Researcher: The target is a DUF4783 domain-containing protein from a Bacteroidales bacterium, possibly just one domain of it, and the binder is a helical minibinder of 75 residues.

Target: MRRSFPFFLFLISFPLFSFGTKDSSLTQINIQKQIKDAFIRGNAQQLSLCFNEVVDVKINGIDATYSRYQAELIVSDFFDKNPPKTFQIEQEGNTSECVTYTIATYTTSANCLFRVYYVIKRTKKTEKLQIYELSITKNKQCQLRK

Starting binder: NDEEVAYLKRRIRRVLRKIRKLAKNPKARRLYLREMRKLRRFIRRNRNMSAEDLYQIVLIFLKSILAKMRAKAAQ

Here is the predicted structure of the unmutated complex.
């Protein structure tokens, strides 16, 4: 018998997205979330995606400038020796419009406390936010005992 | 902890020496004075921070100021 025809009543209108601005505060929230997730998971590769090509790293009293790849290896070794339990941002601030600092507390599965400092800068050409400095300092309160 | 604070003080002195050299340029000096008012306010507002945290953030501030002074002196 007869064929019925399908749907030409569907006009899919494309909504105009006029609010697709990527302002600096939304990008800042996103990089902070990525850094927090990387620390909580002990994921050095994830953290290194946030590194600048060259980053100042201070871990275990060794303070030097590294490539992104070298910094990843150093952070990977830190996470291997110090598996994560918690990561809490304590304070954020700006030294300028383009430079932020963060102070955080990293607690290991062995209940050792580390103070973490990192500096995020906006890259001039791409407006990308990247880590330029990372410092991890052991707190004296490794809380296993009385 | 005392070792870390002593280390941070040494780093701060090194950055301040570099700032002093750039402050011979008048534009860089005006920028430095403006930025130092911001840093002094920060220190006043954050007296409850530990010495280690405070010196670490002061070092970060001074490195940022130095970078701005270098850019201004290059204009």
């Amino acid at each position: 018998m007869r064929r019925s025809f399908p749907f030409f009543l569907f006009l899919i209108s494309f909504p105009l997205f006029s609010f697709g601005t990527k302002d600096s505060s939304l990008t800042q929230i996103n990089i902070q979330k990525q850094i927090k997730d990387a620390f909580i998971r002990g994921n050095a590769q994830q953290l290194s995606l946030c590194f600048n090509e060259v980053v100042d790293v201070k871990i275990n009293g060794i303070d030097a400038t590294y490539s992104r790849y070298q910094a990843e290896l150093i952070v990977s070794d830190f996470f291997d020796k110090n598996p994560p339990k918690t990561f809490q941002i304590e304070q954020e601030g700006n030294t300028s419009e383009c430079v932020t600092y963060t102070i955080a507390t990293y607690t290991t599965s062995a209940n050792c406390l580390f103070r973490v400092y990192y500096v995020i800068k906006r890259t001039k050409k791409t407006e990308k936010l990247q880590i330029y400095e990372l410092s991890i300092t052991k707190n004296k309160q490794c809380q296993l005992r009385k | 902890n005392d070792e870390e604070v002593a280390y941070l003080k040494r780093r701060i002195r090194r950055v301040l020496r570099k700032i002093r050299k750039l402050a011979k340029n008048p534009k860089a000096r005006r920028l430095y004075l403006r930025e130092m008012r911001k840093l002094r306010r920060f220190i006043r507002r954050n007296r409850n921070m530990s010495a280690e945290d405070l010196y670490q953030i002061v070092l970060i501030f001074l490195k940022s100021i130095l970078a701005k002074m270098r850019a201004k002196a290059a204009q």

What is the site like?

Modeller: It lies mainly on β-strands, with the target's Tyr101, Ile103, Tyr117 and Val119 offering a greasy patch and Asp56, Lys58, Asp63, Arg115 and Glu133 supplying charges. The binder's third helix makes most of the contacts. All structures and binding effects here are computed, not measured.

Researcher: What happens when the binder's Phe42 goes to Asn and Ile60 to Tyr? Both pack against the target's Tyr101, and Ile60 also meets Val119.

Modeller: Predicted affinity decreases sharply, and no reliable pose emerges. Asn gives up a ring and Tyr may crowd the space Ile fills, so either could spoil the packing. The starting binder remains the working design.

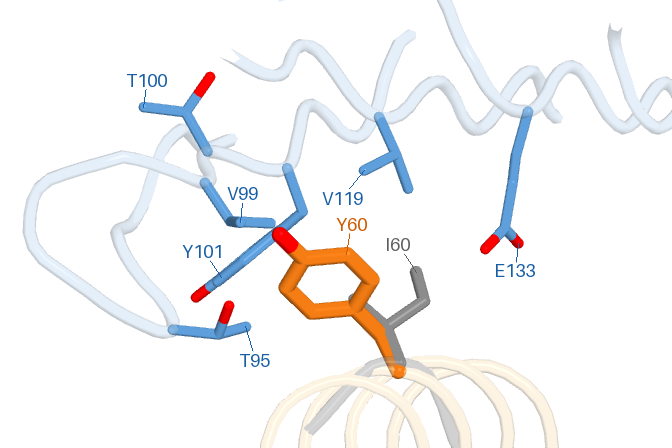
Ile60 to Tyr, overlaid on the earlier pose near the target's Tyr101 and Val119, with the old side chain gray, the new one orange and target residues blue. Throughout, dashed lines are the polar contacts of just the one model drawn; the description keeps to bonds found in a majority of the models.

Researcher: And Asn46 to Asp with Gln56 to Leu? Asn46 grazes the target's Gln91, while Gln56 rests on its Tyr117.

Modeller: That ranks far worse and is dropped. The binder cannot be placed with confidence, so contacts offer no explanation.

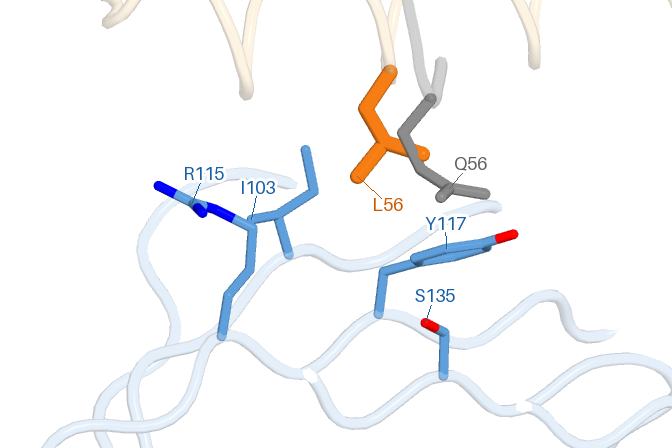
Gln56 to Leu near the target's Arg115 and Tyr117.

Researcher: Toward the N-terminus, Asn1 brushes the target's Lys140, and Glu4 forms a salt bridge with Lys58 and leans on Thr137. What about Asn1 to Tyr and Glu4 to Arg?

Modeller: The pair is predicted to be very damaging. The pose shifts, Tyr1 finds no lasting contact, and Arg4 hydrogen-bonds to the backbone of the target's Lys138. Losing the acidic partner of Lys58 is a plausible cause.

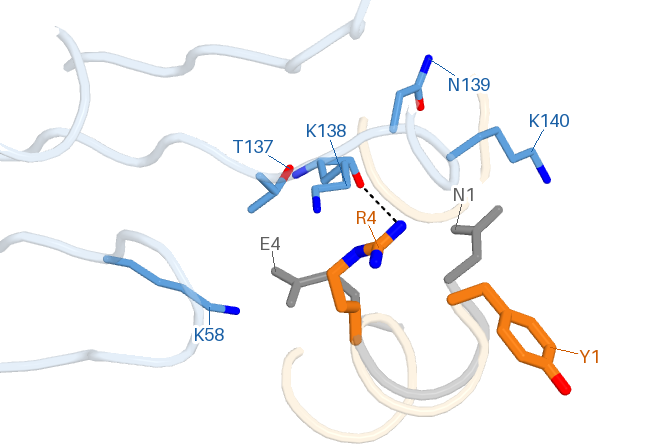
Asn1 to Tyr and Glu4 to Arg near the target's Lys58, Lys138 and Lys140.

Researcher: Take Asp53 to Thr and Lys63 to Asp. Asp53 pairs with the target's Arg115, hydrogen-bonds to Tyr117 and packs against that ring and Ile103. Lys63 bridges to the target's Asp56 and Glu133.

Modeller: The modelled interaction gets much weaker, with no dependable pose. Thr cannot form a salt bridge, and an acid at 63 would face other acids, so both mutations probably hurt.

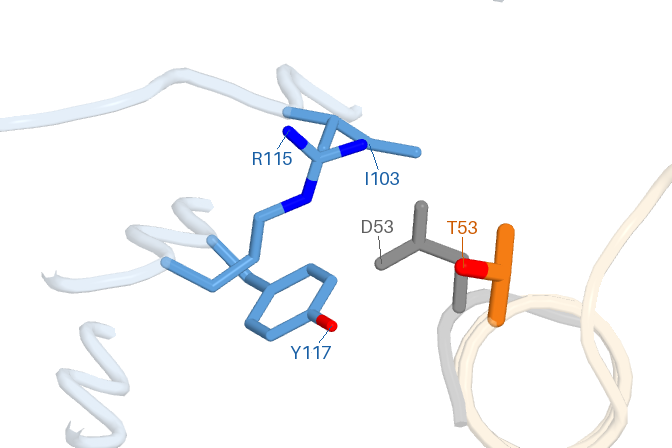
Asp53 to Thr, overlaid on the earlier pose by the target's Ile103, Arg115 and Tyr117.

Researcher: How do Glu4 to Gln and Asp53 to Glu fare? The original acids pair with the target's Lys58 and Arg115, respectively.

Modeller: They are predicted to impair binding severely, and the placement becomes uncertain. Conservative as they look, Gln removes a charge, and the extra methylene of Glu may misplace a carboxylate.

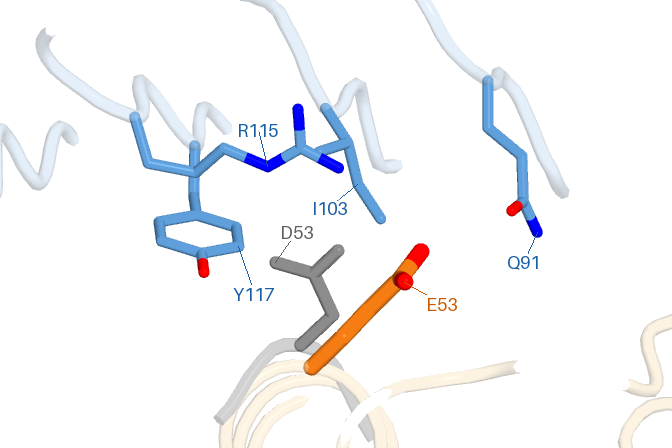
Asp53 to Glu, overlaid on the earlier pose beside the target's Arg115 and Tyr117.

Researcher: Suppose Asn1, lightly touching the target's Lys140, goes to Gln, and Phe42, against its Tyr101, goes to Asp.

Modeller: The variant ranks worse. Neither new residue holds a contact, and in a shifted pose the binder's Phe61 packs on Tyr101. A small acid is probably a poor substitute for a ring there.

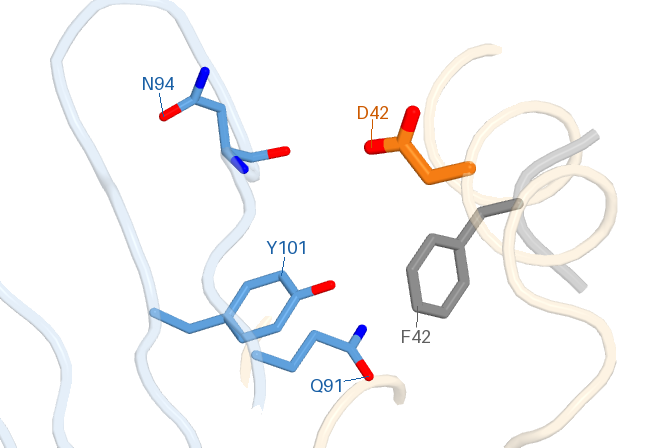
Phe42 to Asp near the target's Gln91 and Tyr101.

Researcher: What of Glu4 to Ser with Glu52 to Tyr? Glu4 holds the target's Lys58, and Glu52 only skims its Tyr117 and Thr137.

Modeller: Predicted affinity decreases steeply, leaving no trustworthy pose. Ser is short and neutral, so it would give up the Lys58 bridge, though the bulk of Tyr52 could also matter.

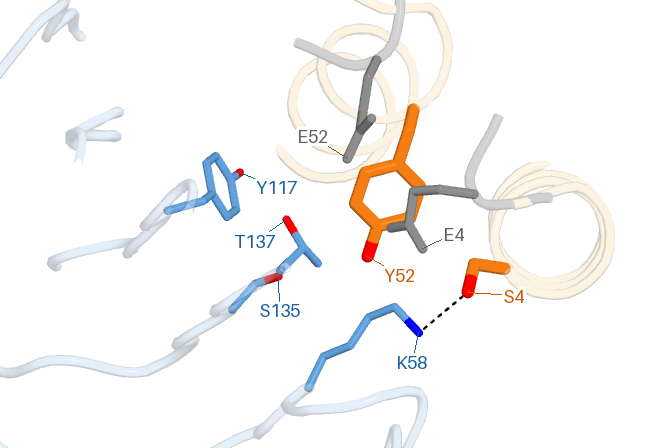
Glu4 to Ser and Glu52 to Tyr near the target's Lys58, Tyr117 and Thr137.

Researcher: Consider Phe42 to Tyr, where the ring meets the target's Tyr101, with Glu52 to Arg, at that faint contact with Tyr117 and Thr137.

Modeller: This trial ranks far worse. Tyr42 hydrogen-bonds to Tyr101, but Arg52 presses against the target's Arg115, and their like charges may drive the accompanying shift in pose. The binder's Gln56 gains a hydrogen bond to Arg115 and Ile60 reaches Thr95. Meanwhile, Arg11 loses its salt bridge to the target's Asp63, Lys63 its bridge to Asp56, and Asp53 its hydrogen bond to Tyr117.

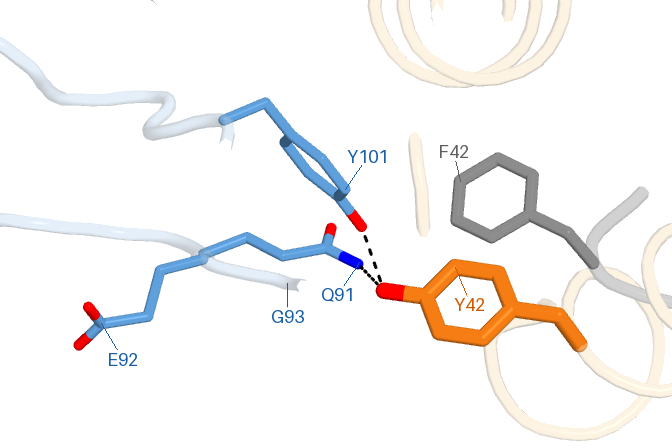
Phe42 to Tyr beside the target's Gln91 and Tyr101.

Researcher: And Glu52 to Ala with Lys63 to Tyr? Glu52 has little contact, while Lys63 pairs with the target's Asp56 and Glu133.

Modeller: A large decrease in affinity is predicted, without a credible pose. I suspect position 63, since Tyr has no positive charge to offer those acids. The working design is still the starting one.

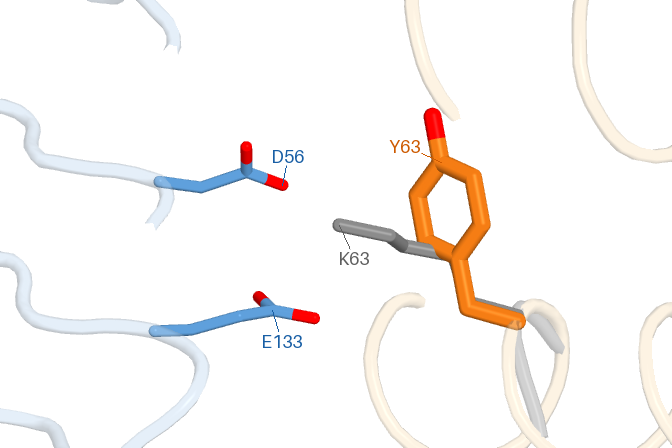
Lys63 to Tyr, overlaid on the earlier pose next to the target's Asp56 and Glu133.

Researcher: What about Ile43 to Met and Ile57 to Val? Ile43 has no persistent target contact, and Ile57 sits on the target's Tyr101 and Ile103.

Modeller: Predicted affinity increases, and this becomes the working design. Val57 keeps the same partners and Met43 stays clear of the target, so their contacts do not explain the gain. The pose shifts, perhaps letting the helices seat better, and Glu52 now hydrogen-bonds to the target's Thr137.

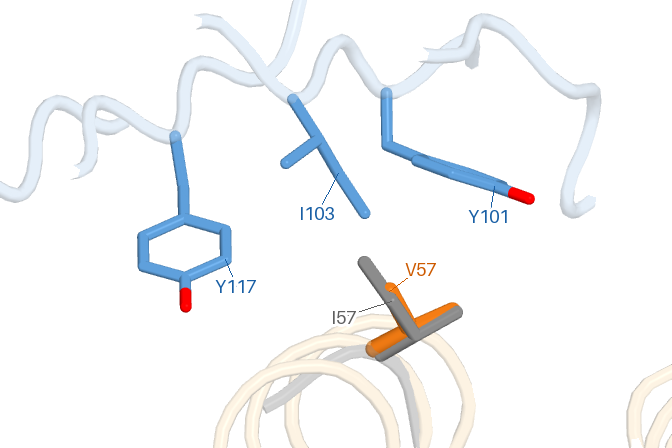
Ile57 to Val by the target's Tyr101 and Ile103.

Researcher: On that background, how do Glu4 to Arg and Asp53 to Glu do? Glu4 still meets the target's Lys58 and Thr137, and Asp53 its Ile103, Arg115 and Tyr117.

Modeller: The modelled interaction becomes far weaker, and the pose is unresolved. Arg4 would probably repel Lys58. Glu53 again accompanies a loss, but again alongside a mutation at 4, so its own effect is unclear.

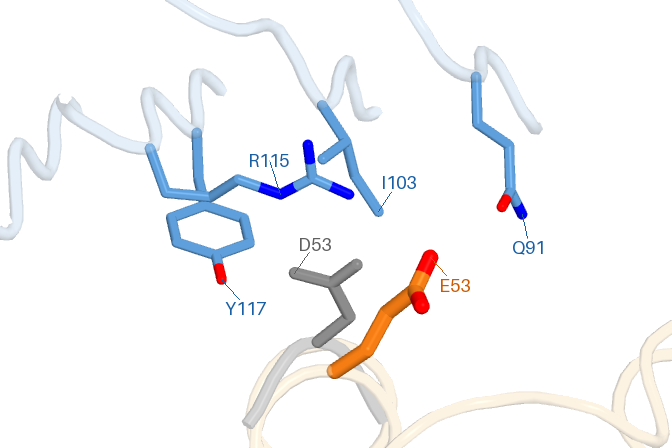
Asp53 to Glu, overlaid on the earlier pose near the target's Ile103, Arg115 and Tyr117.

Researcher: Now Asp53 to Pro, at that same Arg115 and Tyr117 contact, with Phe61 to Val, where Phe lies against the target's Thr95.

Modeller: These are predicted to be highly damaging, and no convincing complex forms. Pro removes the carboxylate and may distort the third helix, while Val would cover less of Thr95.

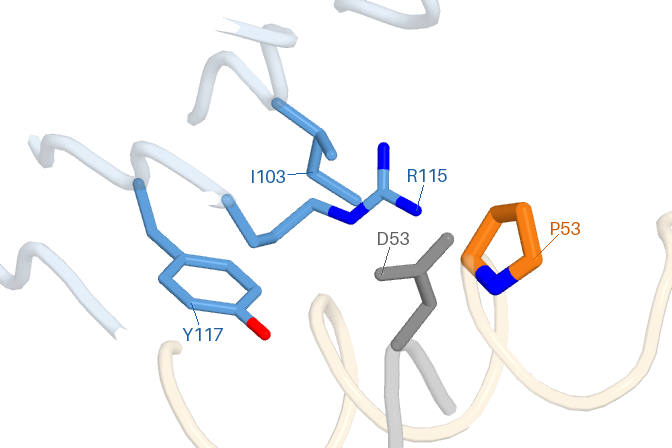
Asp53 to Pro near the target's Arg115 and Tyr117.

Researcher: What follows from Glu4 to Arg with Tyr7 to Asn? Both original residues contact the target's Lys58, and Tyr7 also packs on and hydrogen-bonds to its Asp63.

Modeller: The design ranks much worse. Arg4 keeps the Thr137 packing without the salt bridge, and Asn7 scarcely reaches Lys58. Arg11 also lets go of the target's Asp63, Glu52 of Thr137, and Lys63 of Asp56. Loosening the first helix seems to unsettle the third too.

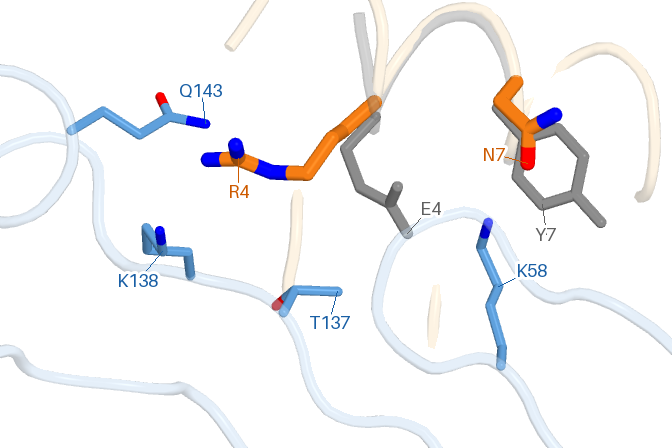
Glu4 to Arg and Tyr7 to Asn, with the old binder overlaid on the new pose, near the target's Lys58 and Thr137.

Researcher: And Tyr7 to Asn with Ile60 to Tyr? Tyr7 covers the target's Lys58 and Asp63, and Ile60 its Tyr101 and Val119.

Modeller: Binding is predicted to be greatly impaired, with no settled pose. Asn may be too small and Tyr too large. Each has appeared in another large loss, but neither is tested alone.

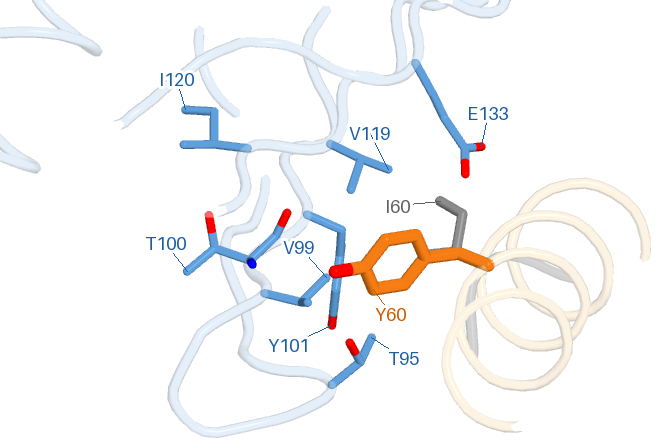
Ile60 to Tyr, overlaid on the earlier pose among the target's Val99, Tyr101 and Val119.

Researcher: What happens with Phe42 to Trp and Glu52 to Gln? Phe42 packs on the target's Tyr101, and Glu52 hydrogen-bonds to its Thr137.

Modeller: The pair is predicted to be advantageous and joins the working design. Trp42 both packs on Tyr101 and hydrogen-bonds to it, and the binder's Asn46 gains a hydrogen bond to Gln91. Gln52 only brushes the target's Arg115, Tyr117 and Thr137. A broad ring with a polar NH may suit a tyrosine partner, though the credit cannot be divided between the mutations.

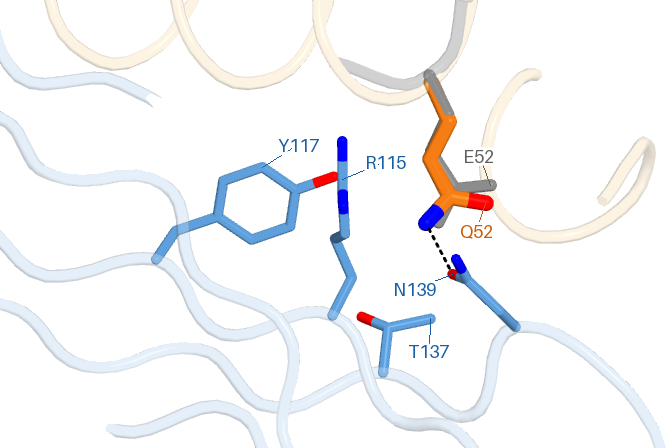
Glu52 to Gln near the target's Arg115, Tyr117 and Thr137.

Researcher: How about Ser64 to Asp and Ala71 to Glu? Ser64 at this point just grazes the target's Thr95, Ser96 and Val99, and Ala71 has no regular contact.

Modeller: The modelled interaction gets stronger, so both are kept. Asp64 hydrogen-bonds to Thr95 and Ser96 and packs on Val99, while Glu71 remains off the target. A carboxylate is a good acceptor for these polar residues, making Asp64 the likelier source, though it is not tested separately.

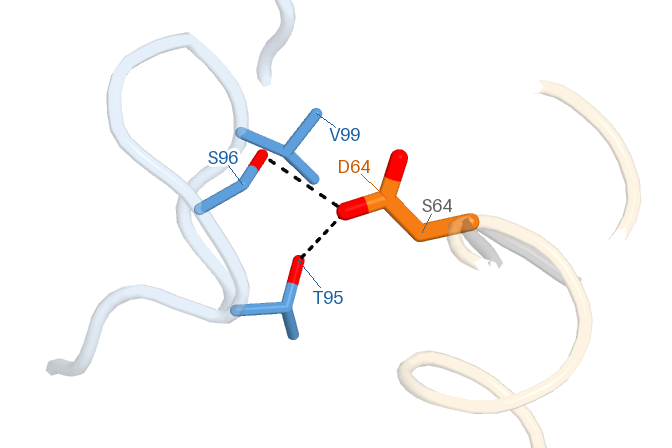
Ser64 to Asp beside the target's Thr95, Ser96 and Val99.

Researcher: Which design comes out best overall?

Modeller: The one combining Phe42 to Trp, Ile43 to Met, Glu52 to Gln, Ile57 to Val, Ser64 to Asp and Ala71 to Glu. It ranks far better than the start, with a confidently predicted interface in which Gln52 also hydrogen-bonds to the target's Tyr117, and Lys68 to its Ser96.

Final binder: NDEEVAYLKRRIRRVLRKIRKLAKNPKARRLYLREMRKLRRWMRRNRNMSAQDLYQVVLIFLKDILAKMREKAAQ

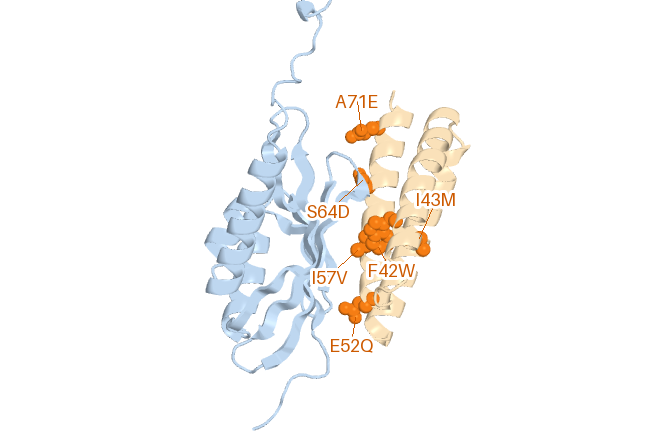
The whole final complex, with the target pale blue, the binder pale orange and the side chains that differ from the start as orange spheres.

Researcher: So what does this target want from a binder?

Modeller: The predictions favor compact aliphatic side chains at binder positions 57 and 60 over the target's Tyr101, Ile103 and Val119, with Trp42 against Tyr101 and Phe61 on Thr95. Around them, they favor matched charges: Glu4 for the target's Lys58, Arg11 for its Asp63, Asp53 for its Arg115, and Lys63 for its Asp56 and Glu133. Tyr7 lies across Lys58 and Asp63, Gln52 and Gln56 flank Tyr117, and Asp64 accepts hydrogen bonds at Thr95 and Ser96.

They disfavor removing or reversing those charges, placing Arg at 52 beside Arg115, shrinking the rings at 7, 42 or 61, and putting Tyr at 60 or Pro in the third helix. Because every trial pairs mutations, each single-position preference remains an inference.